Designing a minibinder against a DUF2294 domain-containing protein

A phenylalanine in a loop, set between a glycine and a leucine, is the landmark of this site on a DUF2294 domain-containing protein from Bacillota. Facing it is a helical minibinder of 88 residues. Every structure and outcome here comes from a prediction model and may not reflect real binding.

The target's sequence is: MKIDVKTLEKLVWIIYKRFFIEKGKLKDIQIKIDQYIQIRMVLVYKGIETKIHIDARPYVNEDIIIDSQGSIRYGFLKLNYAKMLQEWVKDIPQVSVNNTQIRVKNEYLQDIRLNSQEIELELY

The starting binder's sequence is: GKKAGKKFEKSFEKKLKKLKKKVGSSDKEIEEFAEDLLDEMDDEFKDYLDNNYDYLVKNGYIKKSMSKKEIRKVFKDAFEEYLKYGDN

Predicted complex (target, then binder):
């Protein structure tokens, strides 16, 4: 199954509305996929315009593992990506974070591959 | 202008980094340090606000409808977030 960047952006909006709508107002999102999934977001977090850049590399190792790195500009101040990541996902069931590595419980995926501007999912 | 505003913002962040080394993880301590910093820098904050008001409104840091008390709270809350989650 292949998911292009436009579909992935819609999924991020759905995830935001499901889990993060109380954290802030998402204003914009742009995704590019090559060697990494590159995510750029603009949101209002606690009343302040916040710009987030994330590079993510997902793969399957029993669970879905996402190796990530990022930067967060909170107005004119820089927030620590690892600390904010942990805070933002602490209440999401089946998701855990160790530093910047995200682990998502996995029942259906055998593999995840990154292609130019799409992801390819292999189901069992 | 913009260059003067960015120089002042970097100076503020530098002071916040120094305070971050002293503050514990308690929400009460963090609130107290943020309030103390704003009290210490009250004149500098007022000058920064006066000289950068249009920039702050344009970039979404504050709204034209906010009182001075509300604007001060915006910055206090931002400093608290930095003390909790700021870069080292």
């Amino acid at each position: 199954m292949k998911i292009d960047v436009k579909t992935l952006e819609k999924l991020v909006w759905i995830i935001y509305k499901r889990f993060f709508i109380e954290k802030g107002k998402l204003k914009d999102i742009q995704i590019k996929i090559d060697q990494y999934i590159q995510i750029r977001m603009v949101l209002v977090y606690k009343g302040i315009e916040t710009k987030i850049h994330i590079d993510a590399r997902p793969y399957v190792n029993e669970d879905i593992i996402i190796d990530s790195q990022g930067s967060i500009r909170y107005g004119f101040l820089k927030l620590n990506y690892a600390k904010m990541l942990q805070e933002w996902v602490k209440d999401i069931p089946q998701v855990s974070v160790n530093n910047t590595q995200i682990r998502v419980k996995n029942e259906y995926l055998q593999d995840i591959r990154l292609n130019s501007q799409e992801i390819e999912l292999e189901l069992y | 202008g913009k260059k003067a505003g960015k120089k002042f913002e970097k100076s503020f962040e530098k002071k916040l980094k120094k305070l971050k080394k002293k503050v514990g993880s308690s929400d009460k301590e963090i609130e107290e340090f943020a309030e103390d910093l704003l009290d210490e820098m009250d004149d500098e904050f007022k000058d920064y606000l006066d000289n950068n008001y249009d920039y702050l409104v344009k970039n979404g840091y504050i709204k034209k409808s906010m009182s001075k008390k509300e604007i001060r709270k915006v910055f206090k809350d931002a400093f608290e977030e930095y003390l909790k989650y700021g870069d080292n």

Each design changes the template, meaning the best binder so far, and is compared with it. The starting binder is the first template. Residues are the binder's unless marked as the target's.

Q: Phe12 and Glu13, in helix 1, rest on the target's Phe76 and Leu77 respectively. Tyr85, in helix 3, and the loop residue Asp87 make backbone hydrogen bonds to the target's Asn80 and Lys78 respectively. With Phe12His, Glu13Ala, Tyr85Phe and Asp87Glu, would the modelled binder hold on more firmly?

A: No, far less firmly, and the template stays. The model finds no reliable placement for the binder. Weakened hydrophobic packing from helix 1 is a possible cause, but no change can be singled out.

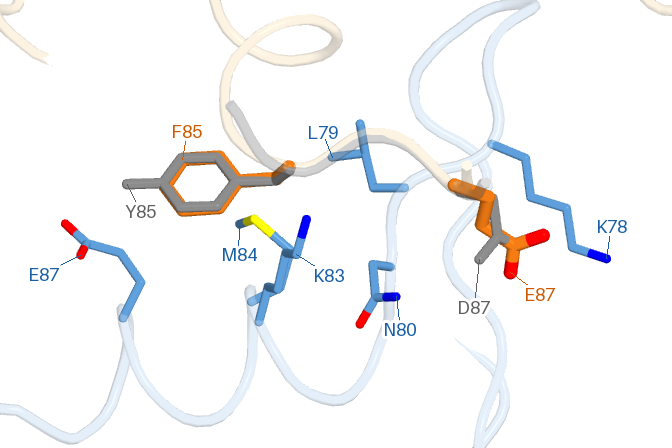
Tyr85Phe and Asp87Glu near the target's Lys78, Asn80 and Met84, with old side chains gray, new ones orange and target residues blue. These views use one predicted model apiece and draw its polar contacts as dashes; only those that persist from model to model count as bonds in the text.

Q: Tyr61, in a loop, lies against the target's Gly75. Does Tyr61Thr gain or lose predicted affinity?

A: It gains, and becomes the template. Thr61 only grazes the target's Gly47 and Ile48, so the contacts do not explain the gain.

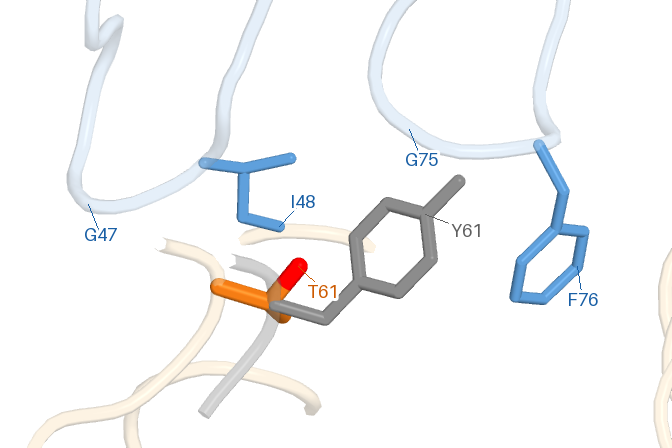
Tyr61Thr with the target's Gly47, Ile48, Gly75 and Phe76.

Q: Glu81, in helix 3, hydrogen-bonds to the target's Tyr45, forms a salt bridge with its Lys46, and packs against both and its Tyr74. Does Glu81Asp push predicted affinity up or down?

A: Down, so the template stays. Asp81 keeps the salt bridge and hydrogen-bonds to the target's Tyr74, but loses the target's Tyr45. Being one carbon shorter, it probably lacks the necessary reach.

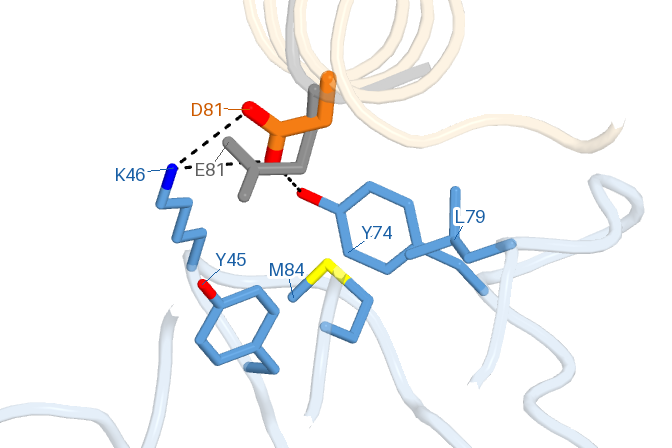
Glu81Asp with the target's Tyr45, Lys46 and Tyr74.

Q: Val74, in helix 3, sits on the target's Ile48, while Asp87 packs against the target's Lys78 and bonds to its backbone. What do Val74Thr and Asp87Glu do to predicted affinity?

A: They raise it, and both enter the template. Thr74, shaped much like valine, keeps its contact. Glu87 keeps the backbone bond and also reaches the target's Asn80. Its extra length may help, though the two changes share the credit.

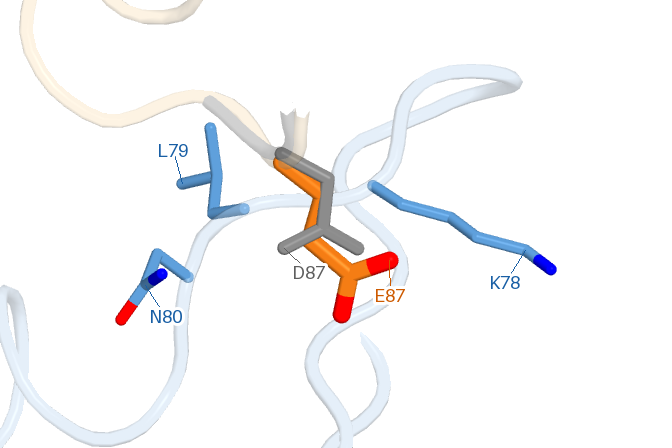
Asp87Glu with the target's Lys78, Leu79 and Asn80.

Q: Gly86, in the loop after helix 3, brushes the target's Lys78, Leu79 and Asn80. Where does Gly86Ile stand against the template in predicted binding?

A: Far behind, and it is dropped. The model can no longer place the binder with confidence. Glycine lies between two residues that bond to the target's backbone, and a branched side chain probably crowds this spot or prevents the turn.

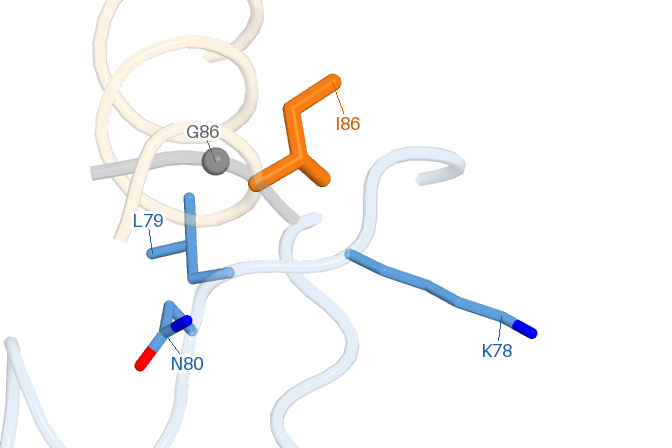
Gly86Ile, laid onto the earlier design's pose, with the target's Lys78, Leu79 and Asn80.

Q: Thr74 packs against the target's Ile48. With Thr74Ala, would the modelled grip be firmer?

A: No, weaker, so threonine stays. Ala74 hardly reaches the target's Ile48, suggesting that this hydrophobic contact needs more than a methyl group.

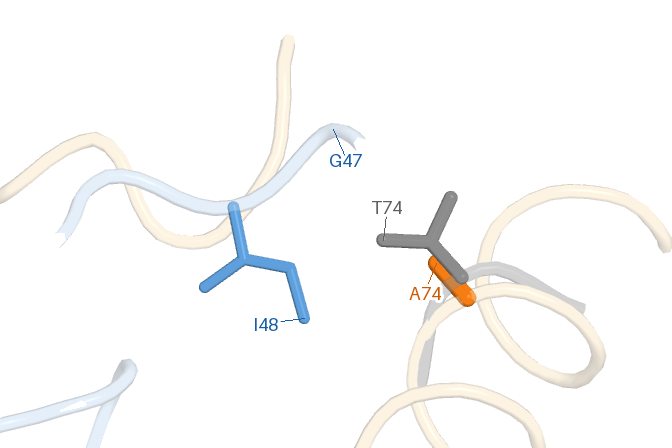
Thr74Ala with the target's Gly47 and Ile48.

Q: Leu16, in helix 1, rests on the target's Leu77, and the loop residue Gly60 grazes its Glu49. Glu81 bonds to the target's Tyr45 and Lys46, and Glu87 meets its Lys78 and Asn80. Does a design with Leu16Ile, Gly60Glu, Glu81Phe and Glu87Asp gain or lose predicted affinity?

A: It loses, and the template stays. Ile16 has no lasting target contact. Phe81 spreads onto the target's Leu79 and Met84 but cannot make glutamate's polar bonds. Glu60 and Asp87 form salt bridges with the target's Lys25 and Lys78 respectively. These additions apparently fail to repay the losses.

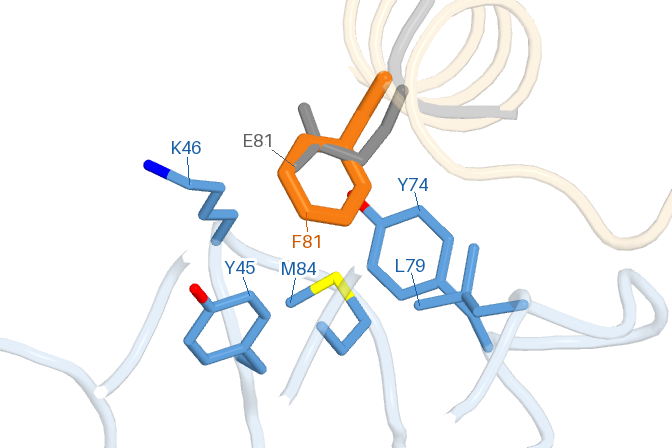
Glu81Phe with the target's Tyr45, Lys46, Tyr74, Leu79 and Met84.

Q: Glu9, in helix 1, lies on the target's Phe76. In helix 3, Ala78 meets the target's Ile48 and Tyr74, and Phe79 its Phe76 and Leu77. Glu87 packs against the target's Lys78 and Asn80. Do Glu9Leu, Ala78Met, Phe79Tyr and Glu87Asp move predicted affinity up or down?

A: Down, and none is kept. Leu9 retains its contact, Met78 extends to the target's Phe76 and Leu77, and Asp87 hydrogen-bonds to its Asn80. However, Tyr79 and Leu16 lose touch with the target. A hydroxyl at 79 may suit this greasy patch poorly, but its effect is not isolated.

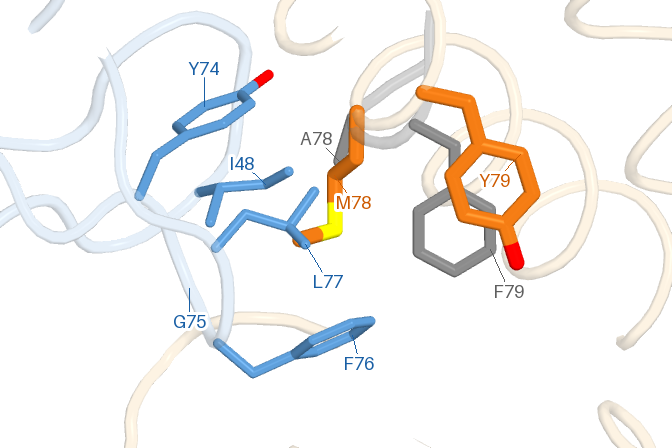
Ala78Met and Phe79Tyr with the target's Ile48, Tyr74, Phe76 and Leu77.

Q: In helix 2, Tyr48 and Asn59 skim the target's Phe76 and Glu49 respectively. Ala78 meets the target's Ile48 and Tyr74, and Tyr85 packs on its Met84. What do Tyr48Phe, Asn59Ile, Ala78Leu and Tyr85Leu do to predicted affinity?

A: They lower it greatly, and the template stays. The binder shifts. Phe48 loses contact, Ile59 and Leu78 reach the target's Phe76, and Leu85 moves to its Lys83. Tyr82 no longer packs on the target's Lys78, and Glu87 loses its backbone bond there. The added hydrophobic contacts seem to come at the expense of anchoring the binder's tail.

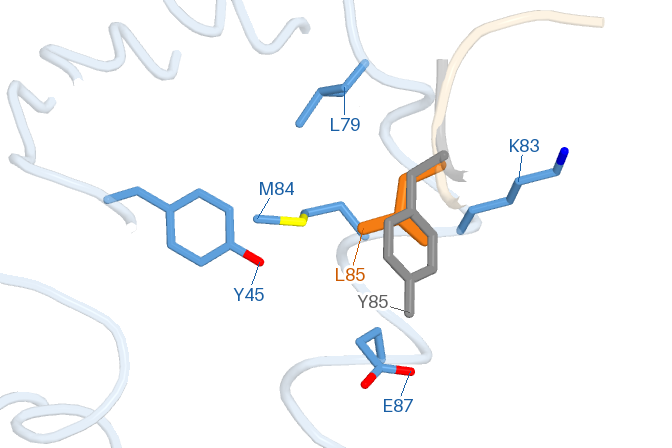
Tyr85Leu with the target's Leu79, Lys83, Met84 and Glu87.

Q: Glu9 packs against the target's Phe76. Where does Glu9Met stand in predicted binding?

A: Level with the template, which stays. Met9 also reaches the target's Leu77, and Gly60 and Thr61 gain hydrogen bonds to the target's backbone. Meanwhile Phe12 and Leu16 lose their packing on the target's Phe76 and Leu77, so gains and losses may cancel.

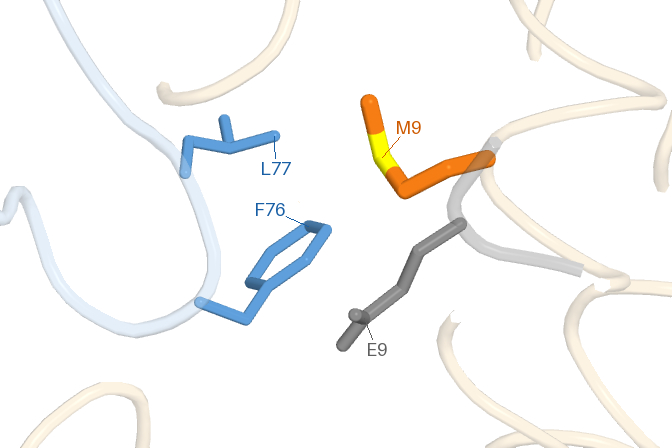
Glu9Met with the target's Phe76 and Leu77, the old binder laid onto the new pose.

Q: Glu13 rests on the target's Leu77, and Asn59 grazes its Glu49. With Glu13Asp and Asn59Asp, would the binder be expected to hold more firmly?

A: No, less firmly, and neither is kept. The shorter Asp13 loses contact, Leu16 leaves the target's Leu77, and Asp59 sits against the target's Glu49. Lost packing and repulsion between the acids could both contribute.

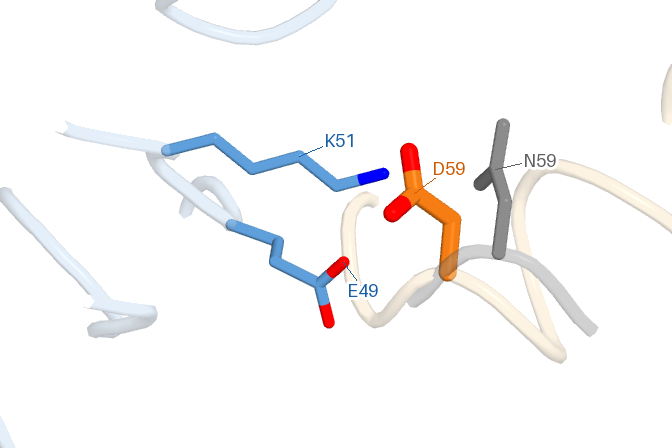
Asn59Asp with the target's Glu49 and Lys51.

Q: Glu9 lies on the target's Phe76, and Gly60 lightly touches its Glu49. Does a design with Glu9Leu and Gly60Asn gain or lose predicted affinity?

A: It loses, so the template stays. Leu9 keeps its contact and Asn60 hydrogen-bonds to the target's Glu49, but Phe12 and Leu16 come away from the target's Phe76 and Leu77. Leu16 also lets go in the earlier designs with leucine or methionine at 9, hinting that these disturb how helix 1 sits.

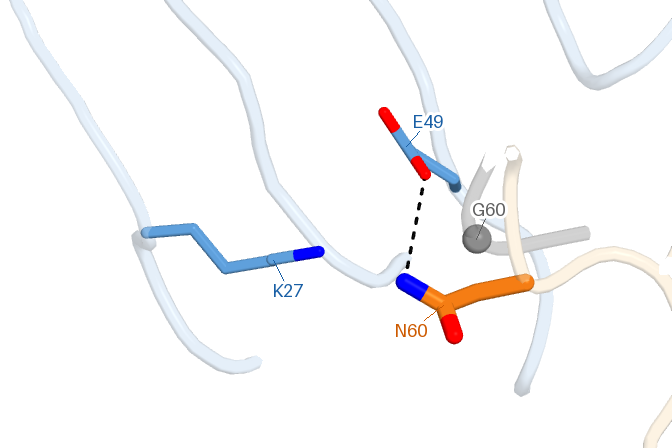
Gly60Asn with the target's Lys27 and Glu49.

Q: Phe8, in helix 1, and Asp27, in helix 2, have no steady contact with the target. Do Phe8Ala and Asp27Glu send predicted affinity up or down?

A: Up, and both join the template. Neither new residue makes a steady contact either, so the interface offers no explanation. Alanine and glutamate both favor helices, which might help the binder's own fold.

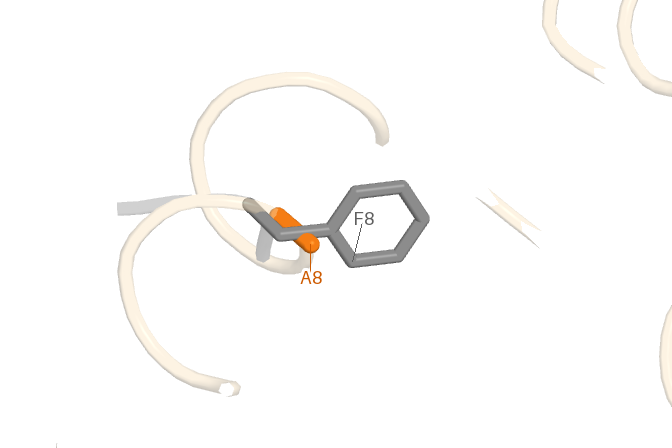
Phe8Ala, with no target residue close enough to be drawn.

Q: Lys46, in the binder's helix 2, has no lasting target contact, and Thr61 skims the target's Gly47, Ile48 and Glu49. What do Lys46Glu and Thr61Tyr do to predicted affinity?

A: They lower it, and the template stays. Glu46 makes no steady contact. Tyr61 packs on the target's Gly75 and hydrogen-bonds to the backbone of its Phe76, while Ala78 loses the target's Ile48. The result agrees with the earlier gain from threonine, though Lys46Glu may contribute.

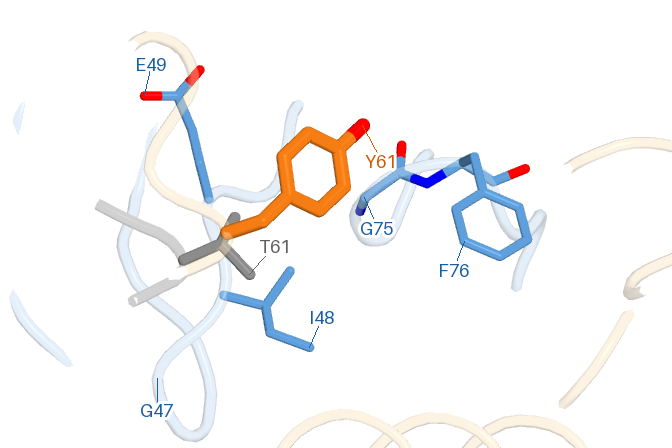
Thr61Tyr with the target's Gly47, Ile48, Glu49, Gly75 and Phe76.

Q: Asn59 brushes the target's Lys27 and Glu49. Where does Asn59Lys stand in predicted binding?

A: About level, and it is not kept. Lys59 forms a salt bridge with the target's Glu49 but also approaches its Lys51, and Phe79 loses the target's Leu77. Attraction and repulsion may offset each other.

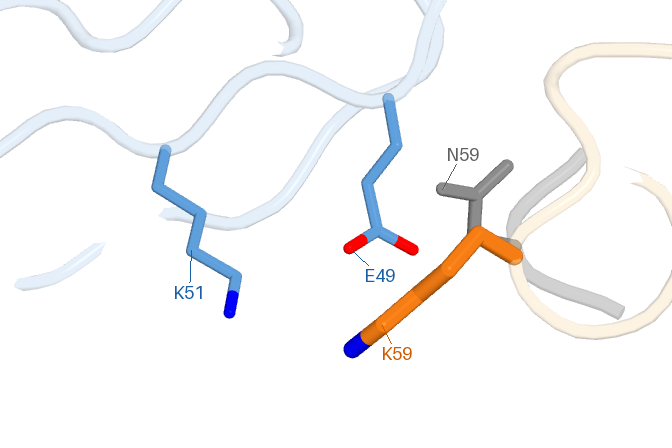
Asn59Lys with the target's Glu49 and Lys51.

Q: Gly5, in helix 1, and Tyr53, in helix 2, make no steady target contact. Thr61 grazes the target's Gly47 to Glu49, and Ala78 meets its Ile48 and Tyr74. With Gly5Ala, Tyr53Arg, Thr61Tyr and Ala78Met, would the modelled hold be firmer?

A: Yes, firmer, and all four enter the template. Ala5 and Arg53 stay clear of the target. Tyr61 covers the target's Gly75 and Phe76, and Met78 spans its Ile48, Tyr74, Phe76 and Leu77. Gly60 gains a backbone bond to the target's Glu49, while Phe79 leaves its Leu77. Flexible methionine plausibly fills the patch better than alanine. Yet Met78 and Tyr61 each appear in a losing design too, so their value may depend on the accompanying changes.

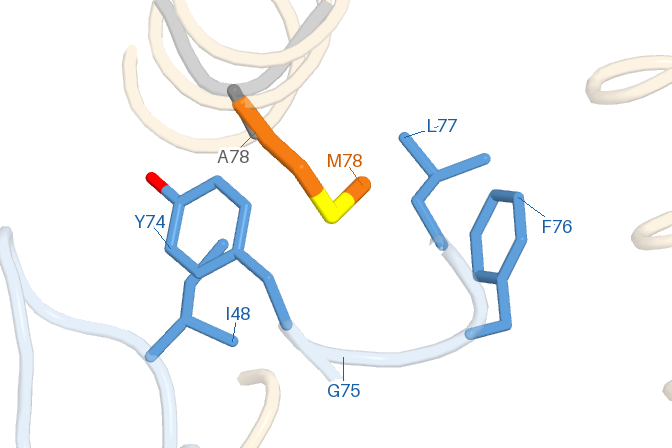
Ala78Met with the target's Ile48, Tyr74, Phe76 and Leu77.

Q: Met78 lies across the target's Ile48, Tyr74, Phe76 and Leu77. Does Met78Trp gain or lose predicted affinity?

A: It loses heavily, and methionine stays. Trp78 keeps those contacts, adds the target's Gly75 and hydrogen-bonds to the backbone of its Tyr74, but Phe75 loses the target's Phe76. The rigid double ring is probably too bulky for the surrounding residues to pack well.

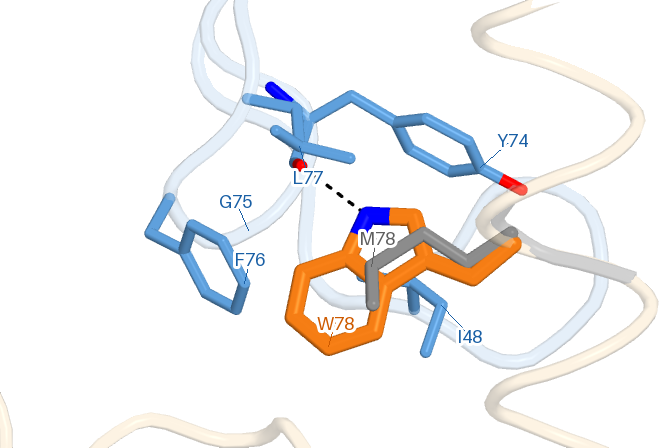
Met78Trp with the target's Ile48, Tyr74, Gly75, Phe76 and Leu77.

Q: In the current template, Asn59 just grazes the target's Glu49. Does Asn59Lys move predicted affinity up or down here?

A: Neither, it seems, so asparagine stays. Lys59 likewise only skims the target's Glu49, and Tyr61 gains a hydrogen bond to the backbone of the target's Gly75. Position 59 appears too peripheral for a positive charge to help.

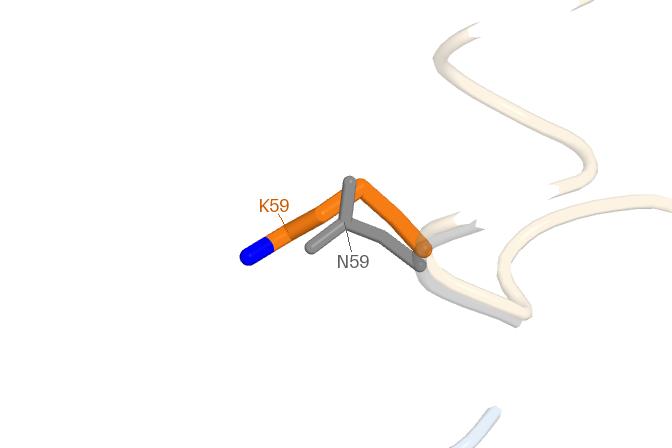
Asn59Lys, with no target residue close enough to be drawn.

Q: Glu13, in helix 1, and Tyr82, in helix 3, both pack on the target's Leu77. What do Glu13Gln and Tyr82His do to predicted affinity?

A: They lower it, and the template stays. Gln13 moves to the target's Phe76 and bonds to its backbone. His82 remains on the target's Leu77 and bonds to the backbone of its Lys78. The new hydrogen bonds may not make up for poorer cover of the leucine.

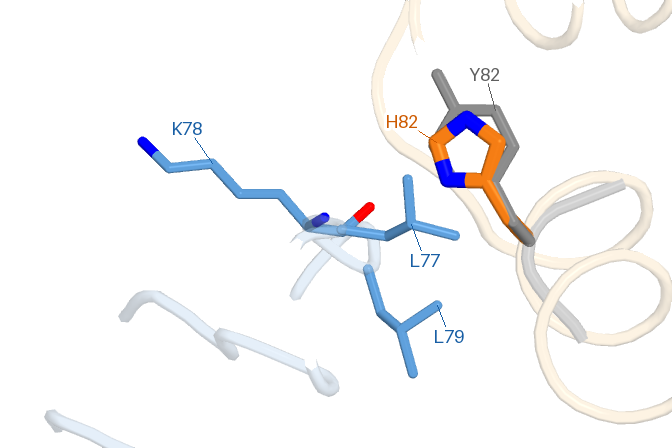
Tyr82His with the target's Leu77, Lys78 and Leu79.

The best design overall carries Gly5Ala, Phe8Ala, Asp27Glu, Tyr53Arg, Val74Thr, Ala78Met and Asp87Glu, with position 61 back at tyrosine. It is predicted to bind far better than the starting binder, with a confidently modelled interface.

Its sequence is: GKKAAKKAEKSFEKKLKKLKKKVGSSEKEIEEFAEDLLDEMDDEFKDYLDNNRDYLVKNGYIKKSMSKKEIRKTFKDMFEEYLKYGEN

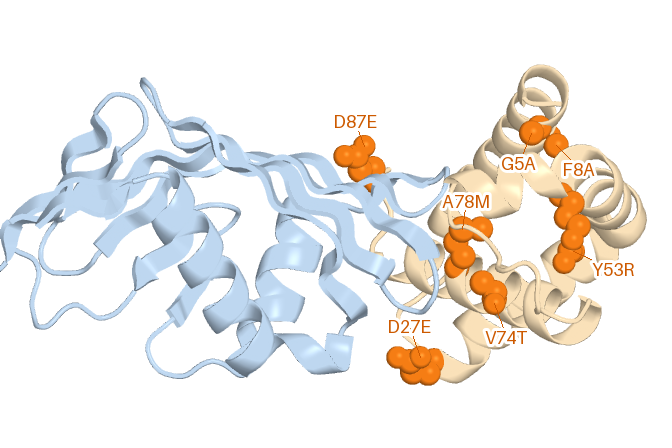
The final complex, with the target pale blue, the binder pale orange and the side chains that differ from the start as orange spheres.

The predictions favor close hydrophobic cover of the target's Phe76 and Leu77, supplied by Phe12, Leu16, Tyr61, Phe75 and Tyr82 along with the side chains of Glu9 and Glu13. Beside these, they favor a flexible methionine at 78, at least with its accompanying changes, and threonine over alanine at 74 against the target's Ile48. At 81 they favor an acid long enough to reach the target's Tyr45 as well as its Lys46. The tail fares best as Tyr85, Gly86 and Glu87, bonded to the backbone of the target's Asn80 and Lys78.

The predictions argue against tryptophan at 78, a bulky residue at 86, shorter side chains at 74 and 81 and, less certainly, an acid next to the target's Glu49. Extra contacts are a poor guide by themselves, since designs that add them while losing existing packing often fare no better, or worse.